# Tuning a nanobody against a bacterial gamma-glutamylcyclotransferase family protein

The target, from Seleniivibrio: MKKIFVYGSLMSGLDTDGNMNGAKLVHADCRTLHKYAMYIYEDYPFIFEGRSNYQIKGELYEVPADVLKHLDAYEGDFYFRKLAEIECGEETVSAFVYFGRGHFFGMKEVKGGDYRAFRGKDGN

The starting nanobody: EVQLVESGGGQVETGGSLRLSCQASGSIFSLYAMAWFRQRPGKEREFVATINSSGSIITYGSSVKGRFTISRDNAKSTVYLQMNSLKPEDTAVYYCYAKYLANKSWGQGTQVTVSS

Folding the sequences together gives this model.
């Protein structure tokens, strides 16, 4: 089992296609220790290290190795995976995070780094 | 929006082989990651095999690894699943799945039945 932090379409209630089947939700209310910036491209969120705006809100999972490889293929050439420090309640843990490749030029910012809240407002 | 049509399902005896195909249309296929999922009787849908847009990353579910092979032909806009050494536990509806960022699409599914 590997730890992964998710902040977009793979979060609980949002993964309607079953890409996270076999994963175990560890903590539903987490954030990155360090600050990043979140943007939307074609309704899909990306976080980037180039700006330190806010902590990214998301969820911590444990995934089997084959599910992690599925997610690497699923995220395609748009993301790279690296370890980051994640705050979950009083604990800080190291988990894999998918970061956007390239640049955020022309993308809409999700101010505050909370994709779930963004989706709720975007429907208005 | 990509449309997906599966073919190649059917009945086969234990130990046999089948090759599923999934033809894509209506969009630029080479942008899409492609996958096969299956839904076995009474179970939730599970991934079977995944191949990224370039074909450089391929993965399999643990229950099919070594027996199934996913491949793609971007010139023909087609993804394949070669299924060898089939077992009764492989009986399911198999679905083709395509994803490019928020753009995602499912095929209608094709039944595979493996008799003992």
């Amino acid at each position: 089992m590997k730890k992964i932090f998710v902040y977009g379409s793979l979060m609980s209630g949002l993964d309607t296609d079953g890409n996270m089947n076999g994963a175990k939700l560890v903590h539903a209310d987490c954030r990155t220790l360090h600050k990043y910036a979140m943007y939307i491209y074609e309704d899909y969120p990306f976080i980037f290290e180039g700006r330190s705006n806010y902590q990214i809100k998301g969820e911590l999972y444990e995934v089997p190795a084959d599910v992690l490889k599925h997610l690497d293929a699923y995220e395609g050439d748009f993301y790279f995976r690296k370890l980051a420090e994640i705050e979950c309640g009083e604990e800080t843990v190291s988990a894999f995070v998918y970061f956007g490749r390239g640049h955020f030029f022309g993308m809409k910012e999700v101010k505050g780094g909370d994709y779930r809240a963004f989706r709720g407002k975007d429907g208005n | 929006e990509v449309q997906l049509v599966e073919s190649g399902g059917g009945q086969v005896e234990t130990g046999g082989s089948l090759r599923l195909s999934c033809q894509a249309s209506g969009s630029i296929f080479s942008l899409y990651a492609m996958a096969w999922f299956r839904q076995r009787p009474g179970k939730e849908r599970e991934f079977v095999a995944t191949i990224n847009s370039s074909g450089s990353i391929i993965t399999y579910g643990s229950s099919v690894k070594g027996r199934f092979t996913i491949s793609r032909d971007n010139a023909k806009s087609t993804v394949y699943l070669q299924m060898n050494s089939l077992k009764p536990e492989d009986t399911a509806v198999y679905y083709c799945y395509a994803k490019y960022l928020a753009n995602k699409s499912w095929g209608q599914g094709t039944q595979v039945t493996v008799s003992s």

The site combined a helical stretch of the target from Asp66 to Glu75, the strand residues Tyr41, Tyr44 and Phe46, and loops carrying Asp17, Asn21, Asp77 and Phe78. The nanobody met it with CDR2, CDR3 and part of its framework. Numbering is sequential along each chain and follows no antibody scheme.

All structures and outcomes here were computed, and none was tested at the bench. Each variant was made from the running best and compared with it.

## 1. S54R

The nanobody's Ser54, in CDR2, only grazed the target's Asp77. With arginine there, predicted affinity went down. No reliable pose emerged, but a long side chain may fit poorly here, even with an opposite charge nearby.

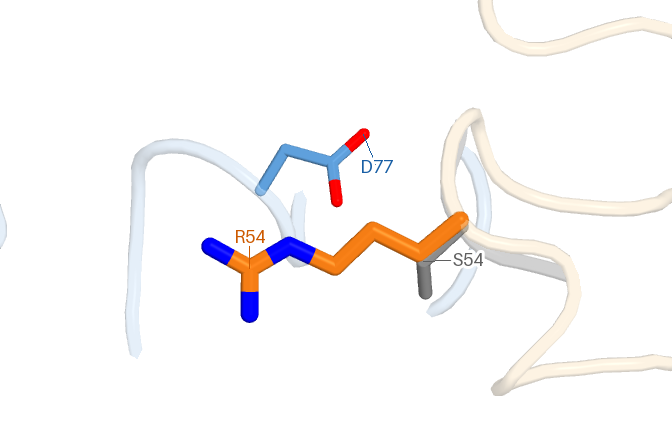
S54R near the target's Asp77, with the old side chain gray, the new one orange and target residues blue. Throughout, dashed lines are the polar contacts of just the one model drawn; the description keeps to bonds found in a majority of the models.

## 2. Y97D

Tyr97, in CDR3, hydrogen-bonded to the target's Asp17 and packed against both it and Tyr74. Against the running best, Y97D was predicted to lose by a wide margin. Its placement was uncertain. Aspartate probably gave up the ring's packing while bringing a negative charge toward Asp17.

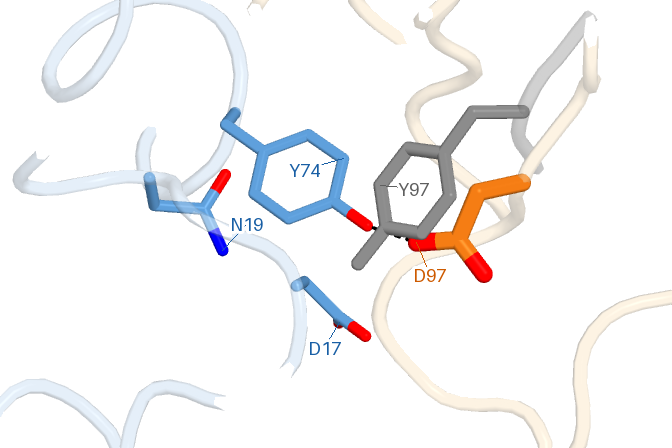
Y97D with the target's Asp17, Asn19 and Tyr74.

## 3. L101W

Leu101 of CDR3 nestled among the target's Tyr41, Glu42, Tyr44, Phe46 and Phe78. In the prediction, L101W strongly disfavored complex formation. No dependable structure resulted, though tryptophan was plausibly too large for this aromatic pocket.

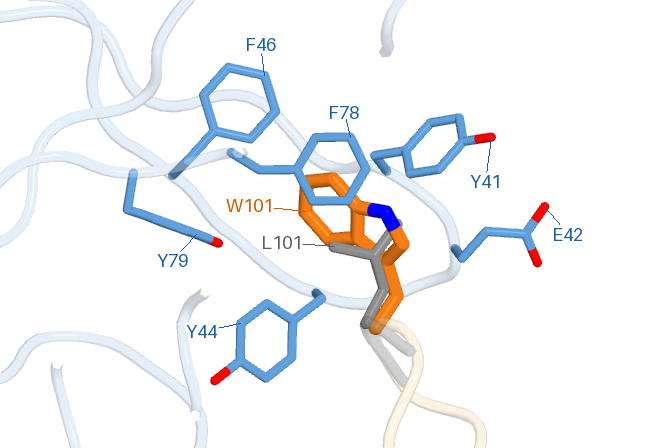
L101W among target residues including Tyr41, Tyr44, Phe46 and Phe78.

## 4. T50K

Thr50, in CDR2, hydrogen-bonded to the target's His70 and rested against it and Ala73. T50K made modelled binding much weaker and left the pose unresolved. A long, charged lysine likely had no room where threonine had fitted against the helix.

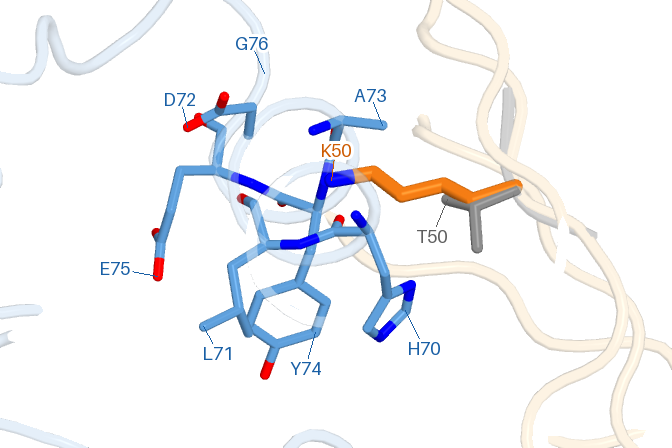
T50K, overlaid on the earlier pose, beside target residues including His70 and Ala73.

## 5. L101I

This change swapped the CDR3 leucine in the target's aromatic pocket for its isomer. L101I weakened predicted binding, with no trustworthy pose. Isoleucine is similarly greasy but branches closer to the backbone, so the pocket seemed to select for shape as well.

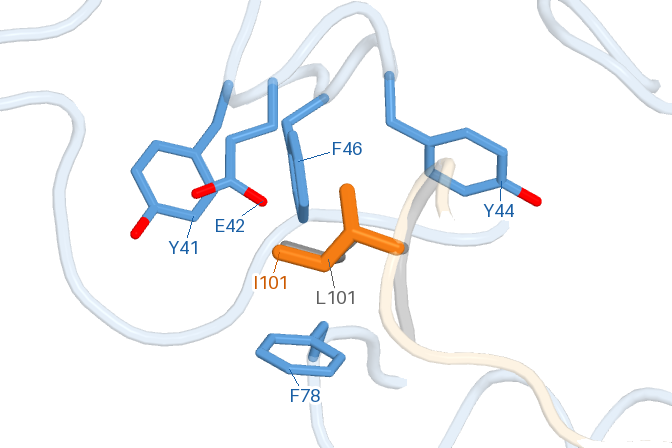
L101I with the target's Tyr41, Glu42, Tyr44, Phe46 and Phe78.

## 6. I58K

Ile58, in CDR2, had no lasting contact with the target. With lysine in its place, computed affinity fell. The complex could not be modelled with confidence, and the contacts did not explain the loss.

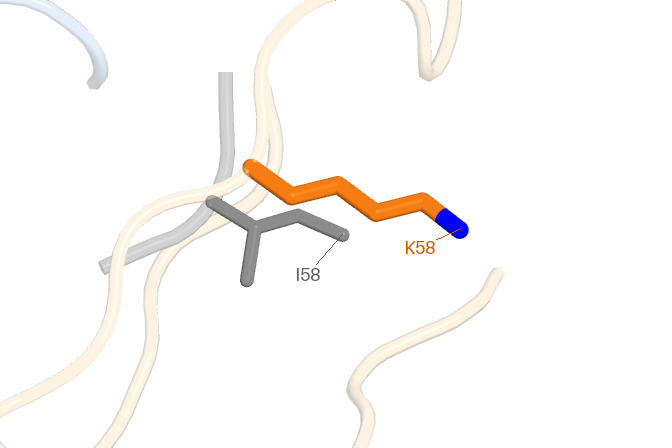
I58K, with no target residue near enough to draw.

## 7. N52L

Asn52 of CDR2 brushed the target's Ala73 and Asp77. N52L was expected to fall far behind the running best on binding. Its geometry stayed unsettled, but a nonpolar leucine may have been a poor neighbor for Asp77, which an amide can hydrogen-bond.

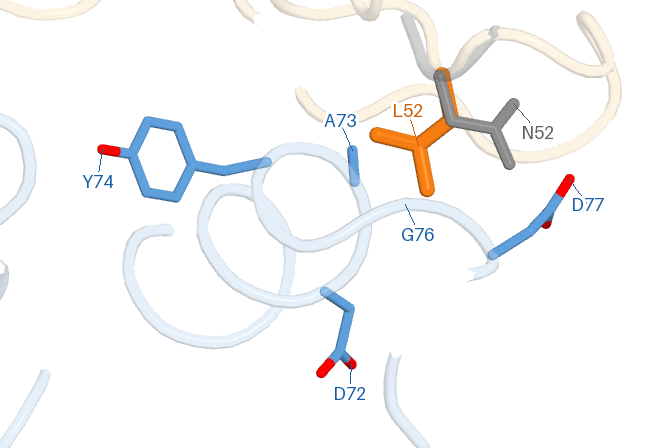
N52L, overlaid on the earlier pose, near target residues including Ala73 and Asp77.

## 8. I57T

Ile57, also in CDR2, lay against the target's Ala73. Relative to the running best, I57T appeared to disfavor the modelled complex. No clear pose was found. The smaller, more polar threonine presumably offered the helix less hydrophobic surface.

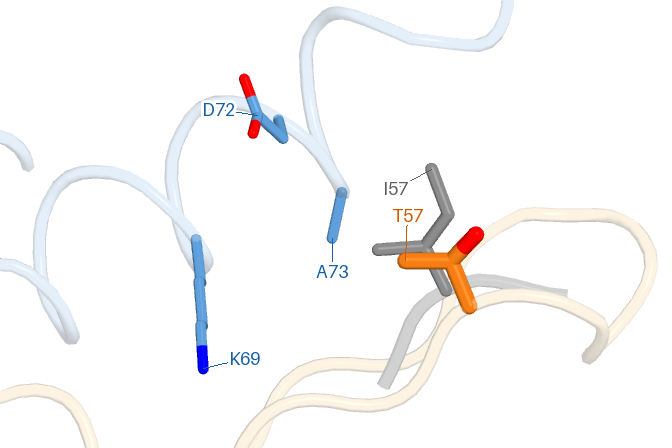
I57T with the target's Lys69, Asp72 and Ala73.

## 9. L101A

Here the CDR3 leucine that touched the target's Tyr41, Tyr44, Phe46 and Phe78 was trimmed to alanine. Predicted binding became much weaker, and the docking was uncertain. A methyl group probably left the pocket largely empty. With tryptophan and isoleucine, this suggested a need for leucine's particular size and shape.

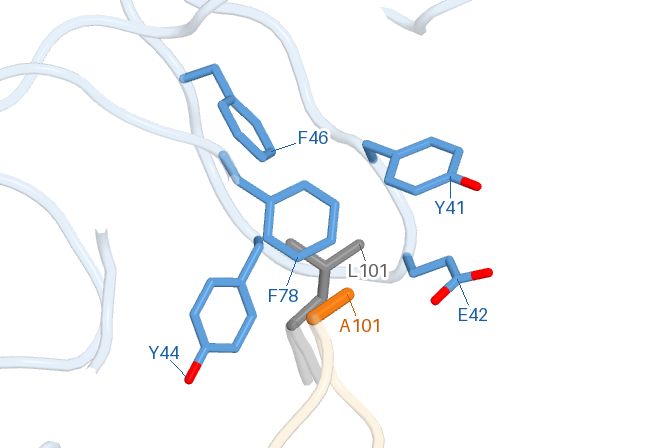
L101A with the target's Tyr41, Glu42, Tyr44, Phe46 and Phe78.

## 10. S54F

The CDR2 serine at the fringe of the target's Asp77 became phenylalanine. S54F sharply weakened computed binding and yielded no reliable structure. As with arginine, bulk was a plausible cause, and this ring offered the carboxylate no conventional hydrogen bond either.

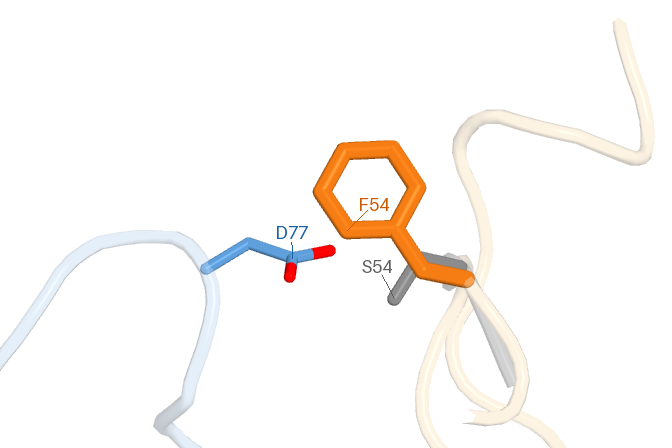
S54F near the target's Asp77.

## 11. N52W

Tryptophan replaced the CDR2 asparagine that lightly touched the target's Ala73 and Asp77. Predicted affinity dropped steeply, with the binding mode left in doubt. Taken with leucine, this hinted that the position needed a compact polar group.

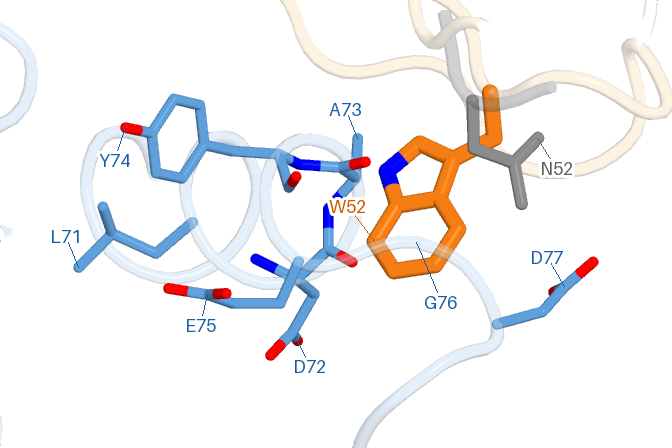
N52W, overlaid on the earlier pose, beside the target's Leu71 through Asp77.

## 12. I57L

The CDR2 isoleucine resting on the target's Ala73 became leucine. I57L was predicted to win on binding, and it became the running best.

Leu57 still packed against Ala73, while the nanobody's Glu44 gained a hydrogen bond to the target's Asn21. Moving the branch away from the backbone may have let the nanobody settle better while keeping the greasy surface that threonine lacked. The link to that distant bond was unclear.

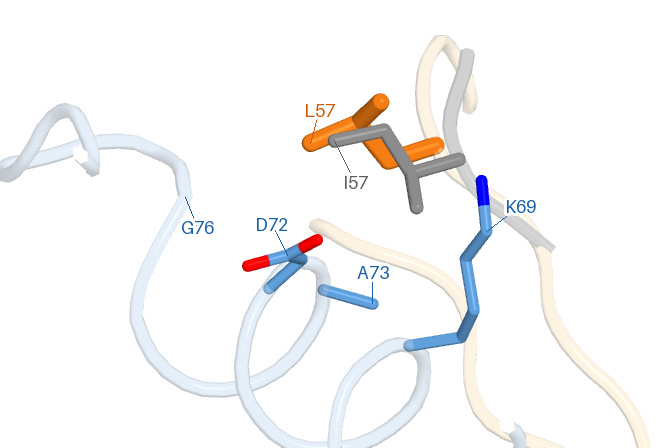
I57L with the target's Lys69, Asp72, Ala73 and Gly76.

## 13. Y100A

On the I57L background, Tyr100 of CDR3 leaned on the target's Phe78. Y100A looked far less favorable for complex formation in the prediction. No convincing pose came back. Removing the ring likely cost aromatic packing and may have loosened the loop beside the nanobody's Leu101.

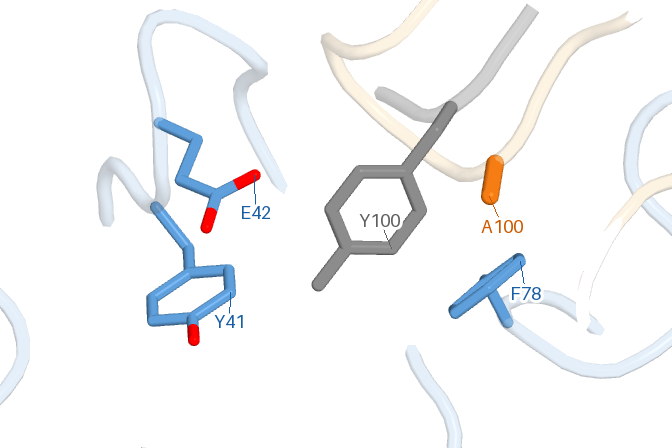
Y100A with the target's Tyr41, Glu42 and Phe78.

## 14. K99M

In the running best, Lys99 of CDR3 packed against the target's Tyr44 and Tyr74, hydrogen-bonded to Tyr44 and formed a salt bridge with Glu75. K99M made expected binding much weaker, and the pose was indeterminate. Methionine keeps a long, flexible chain, so the missing charged tip was the likely reason.

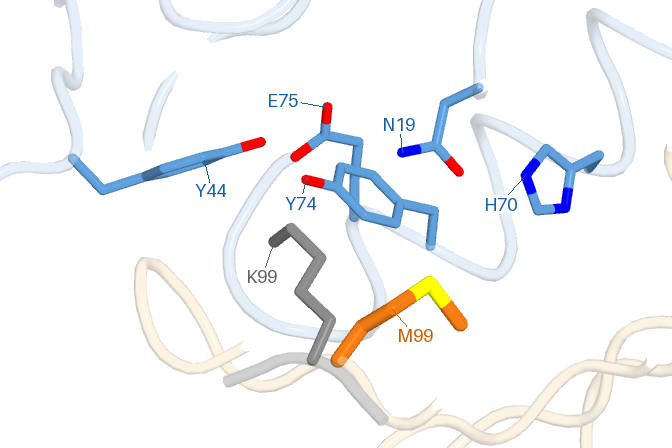
K99M with the target's Asn19, Tyr44, His70, Tyr74 and Glu75.

## 15. K99F

Phenylalanine replaced the same CDR3 lysine, which had linked the target's Tyr44, Tyr74 and Glu75. K99F greatly weakened predicted binding.

Phe99 packed against the target's Ala73 and Tyr74, but the hydrogen bond and salt bridge were gone. The nanobody's Leu101 lost the target's Tyr44, and its Glu44 and Ser53 lost hydrogen bonds to Asn21 and Asp77. New packing of the nanobody's Leu57 on Asp72 and Ala102 on Tyr44 evidently did not compensate. Like methionine, the ring seemed unable to stand in for a positive charge.

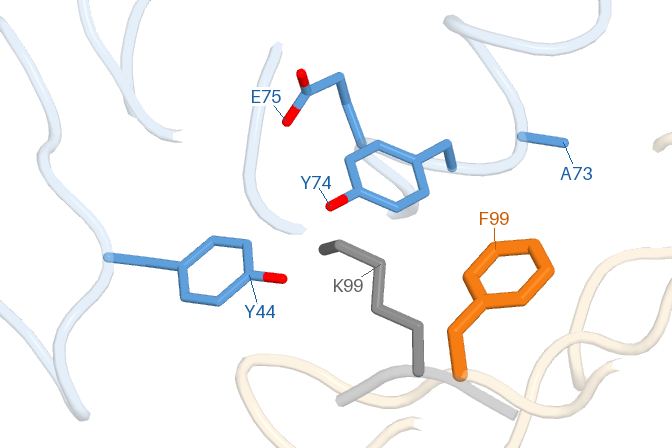
K99F with the target's Tyr44, Ala73, Tyr74 and Glu75.

## 16. S53N

Ser53, in CDR2, hydrogen-bonded to the target's Asp77 through both backbone and side chain. With asparagine there, predicted affinity went up, and S53N joined I57L in the running best.

Asn53 hydrogen-bonded to the backbone of the target's Asp77 and packed against Asp77 and Phe78. The nanobody's Ser54 gained a hydrogen bond to Asp77, and its Ala33 met Tyr74. Its Leu57 shifted from the target's Ala73 to Asp72, and its Leu101 let go of Glu42. The amide's extra reach probably seated CDR2 more snugly on this target loop while keeping it polar.

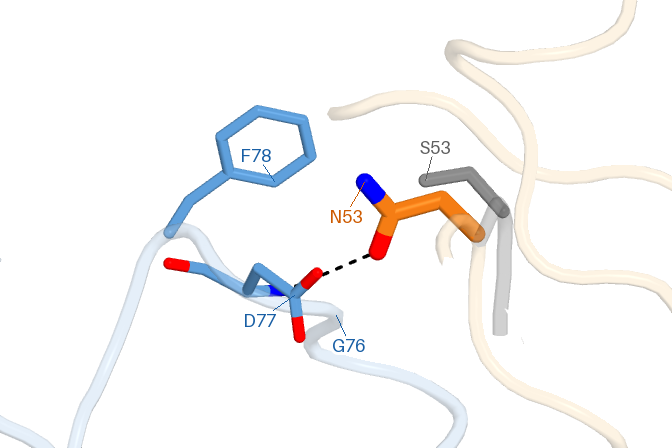
S53N with the target's Gly76, Asp77 and Phe78.

## 17. L57F

Leu57 of CDR2 now sat against the target's Asp72. Against the running best, L57F was predicted to lose heavily, and no firm pose was obtained. A rigid ring was perhaps too bulky beside the helix, where a mid-sized aliphatic chain had done best.

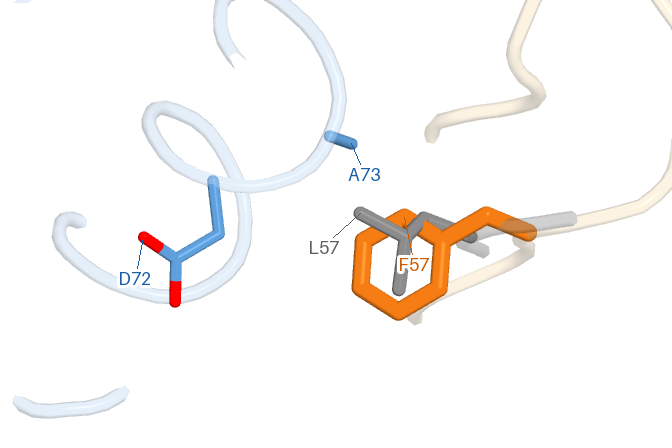
L57F with the target's Asp72 and Ala73.

## What this target wants

The overall best design carried S53N/I57L. It was predicted to bind far better than the start, with moderate confidence in its modelled interface.

Its sequence: EVQLVESGGGQVETGGSLRLSCQASGSIFSLYAMAWFRQRPGKEREFVATINNSGSLITYGSSVKGRFTISRDNAKSTVYLQMNSLKPEDTAVYYCYAKYLANKSWGQGTQVTVSS

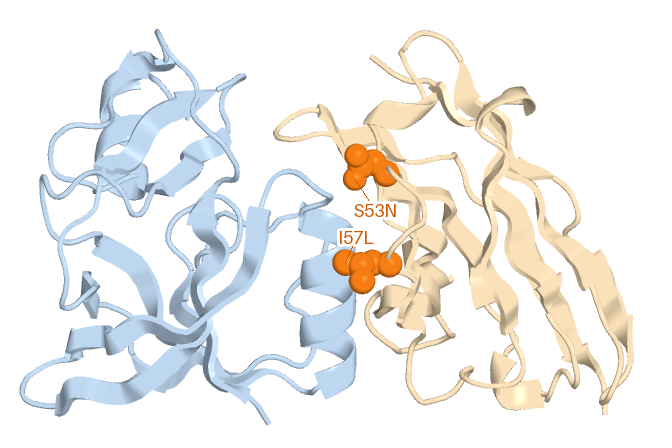
The final complex, with the target pale blue, the nanobody pale orange and the side chains that differ from the start as orange spheres.

In CDR3, the predictions favor leucine at 101 for the target's pocket of Tyr41, Tyr44, Phe46 and Phe78, and tyrosine at 100 against Phe78. They favor lysine at 99, reaching the target's Tyr44 and Glu75, and tyrosine at 97, bridging Asp17 and Tyr74.

In CDR2, they favor compact polar side chains: Thr50 against the target's His70, and Asn52, Asn53 and Ser54 hydrogen-bonding to its Asp77. Leucine suits position 57 beside the target's helix, and isoleucine is preferred to lysine at 58 for reasons that remain unclear.

The nanobody's Phe37 and Phe47 also packed against that helix, and its Lys104 and Trp106 engaged the target's Asp17, though none of these was varied.

The predictions argue against bulky or greasy replacements at 52 and 54, lysine at 50, an acid at 97, and losing the charge at 99 or the ring at 100. At 57 and 101, even leucine's isomer fared worse, so the modelled fit appears to depend on shape as well as hydrophobicity.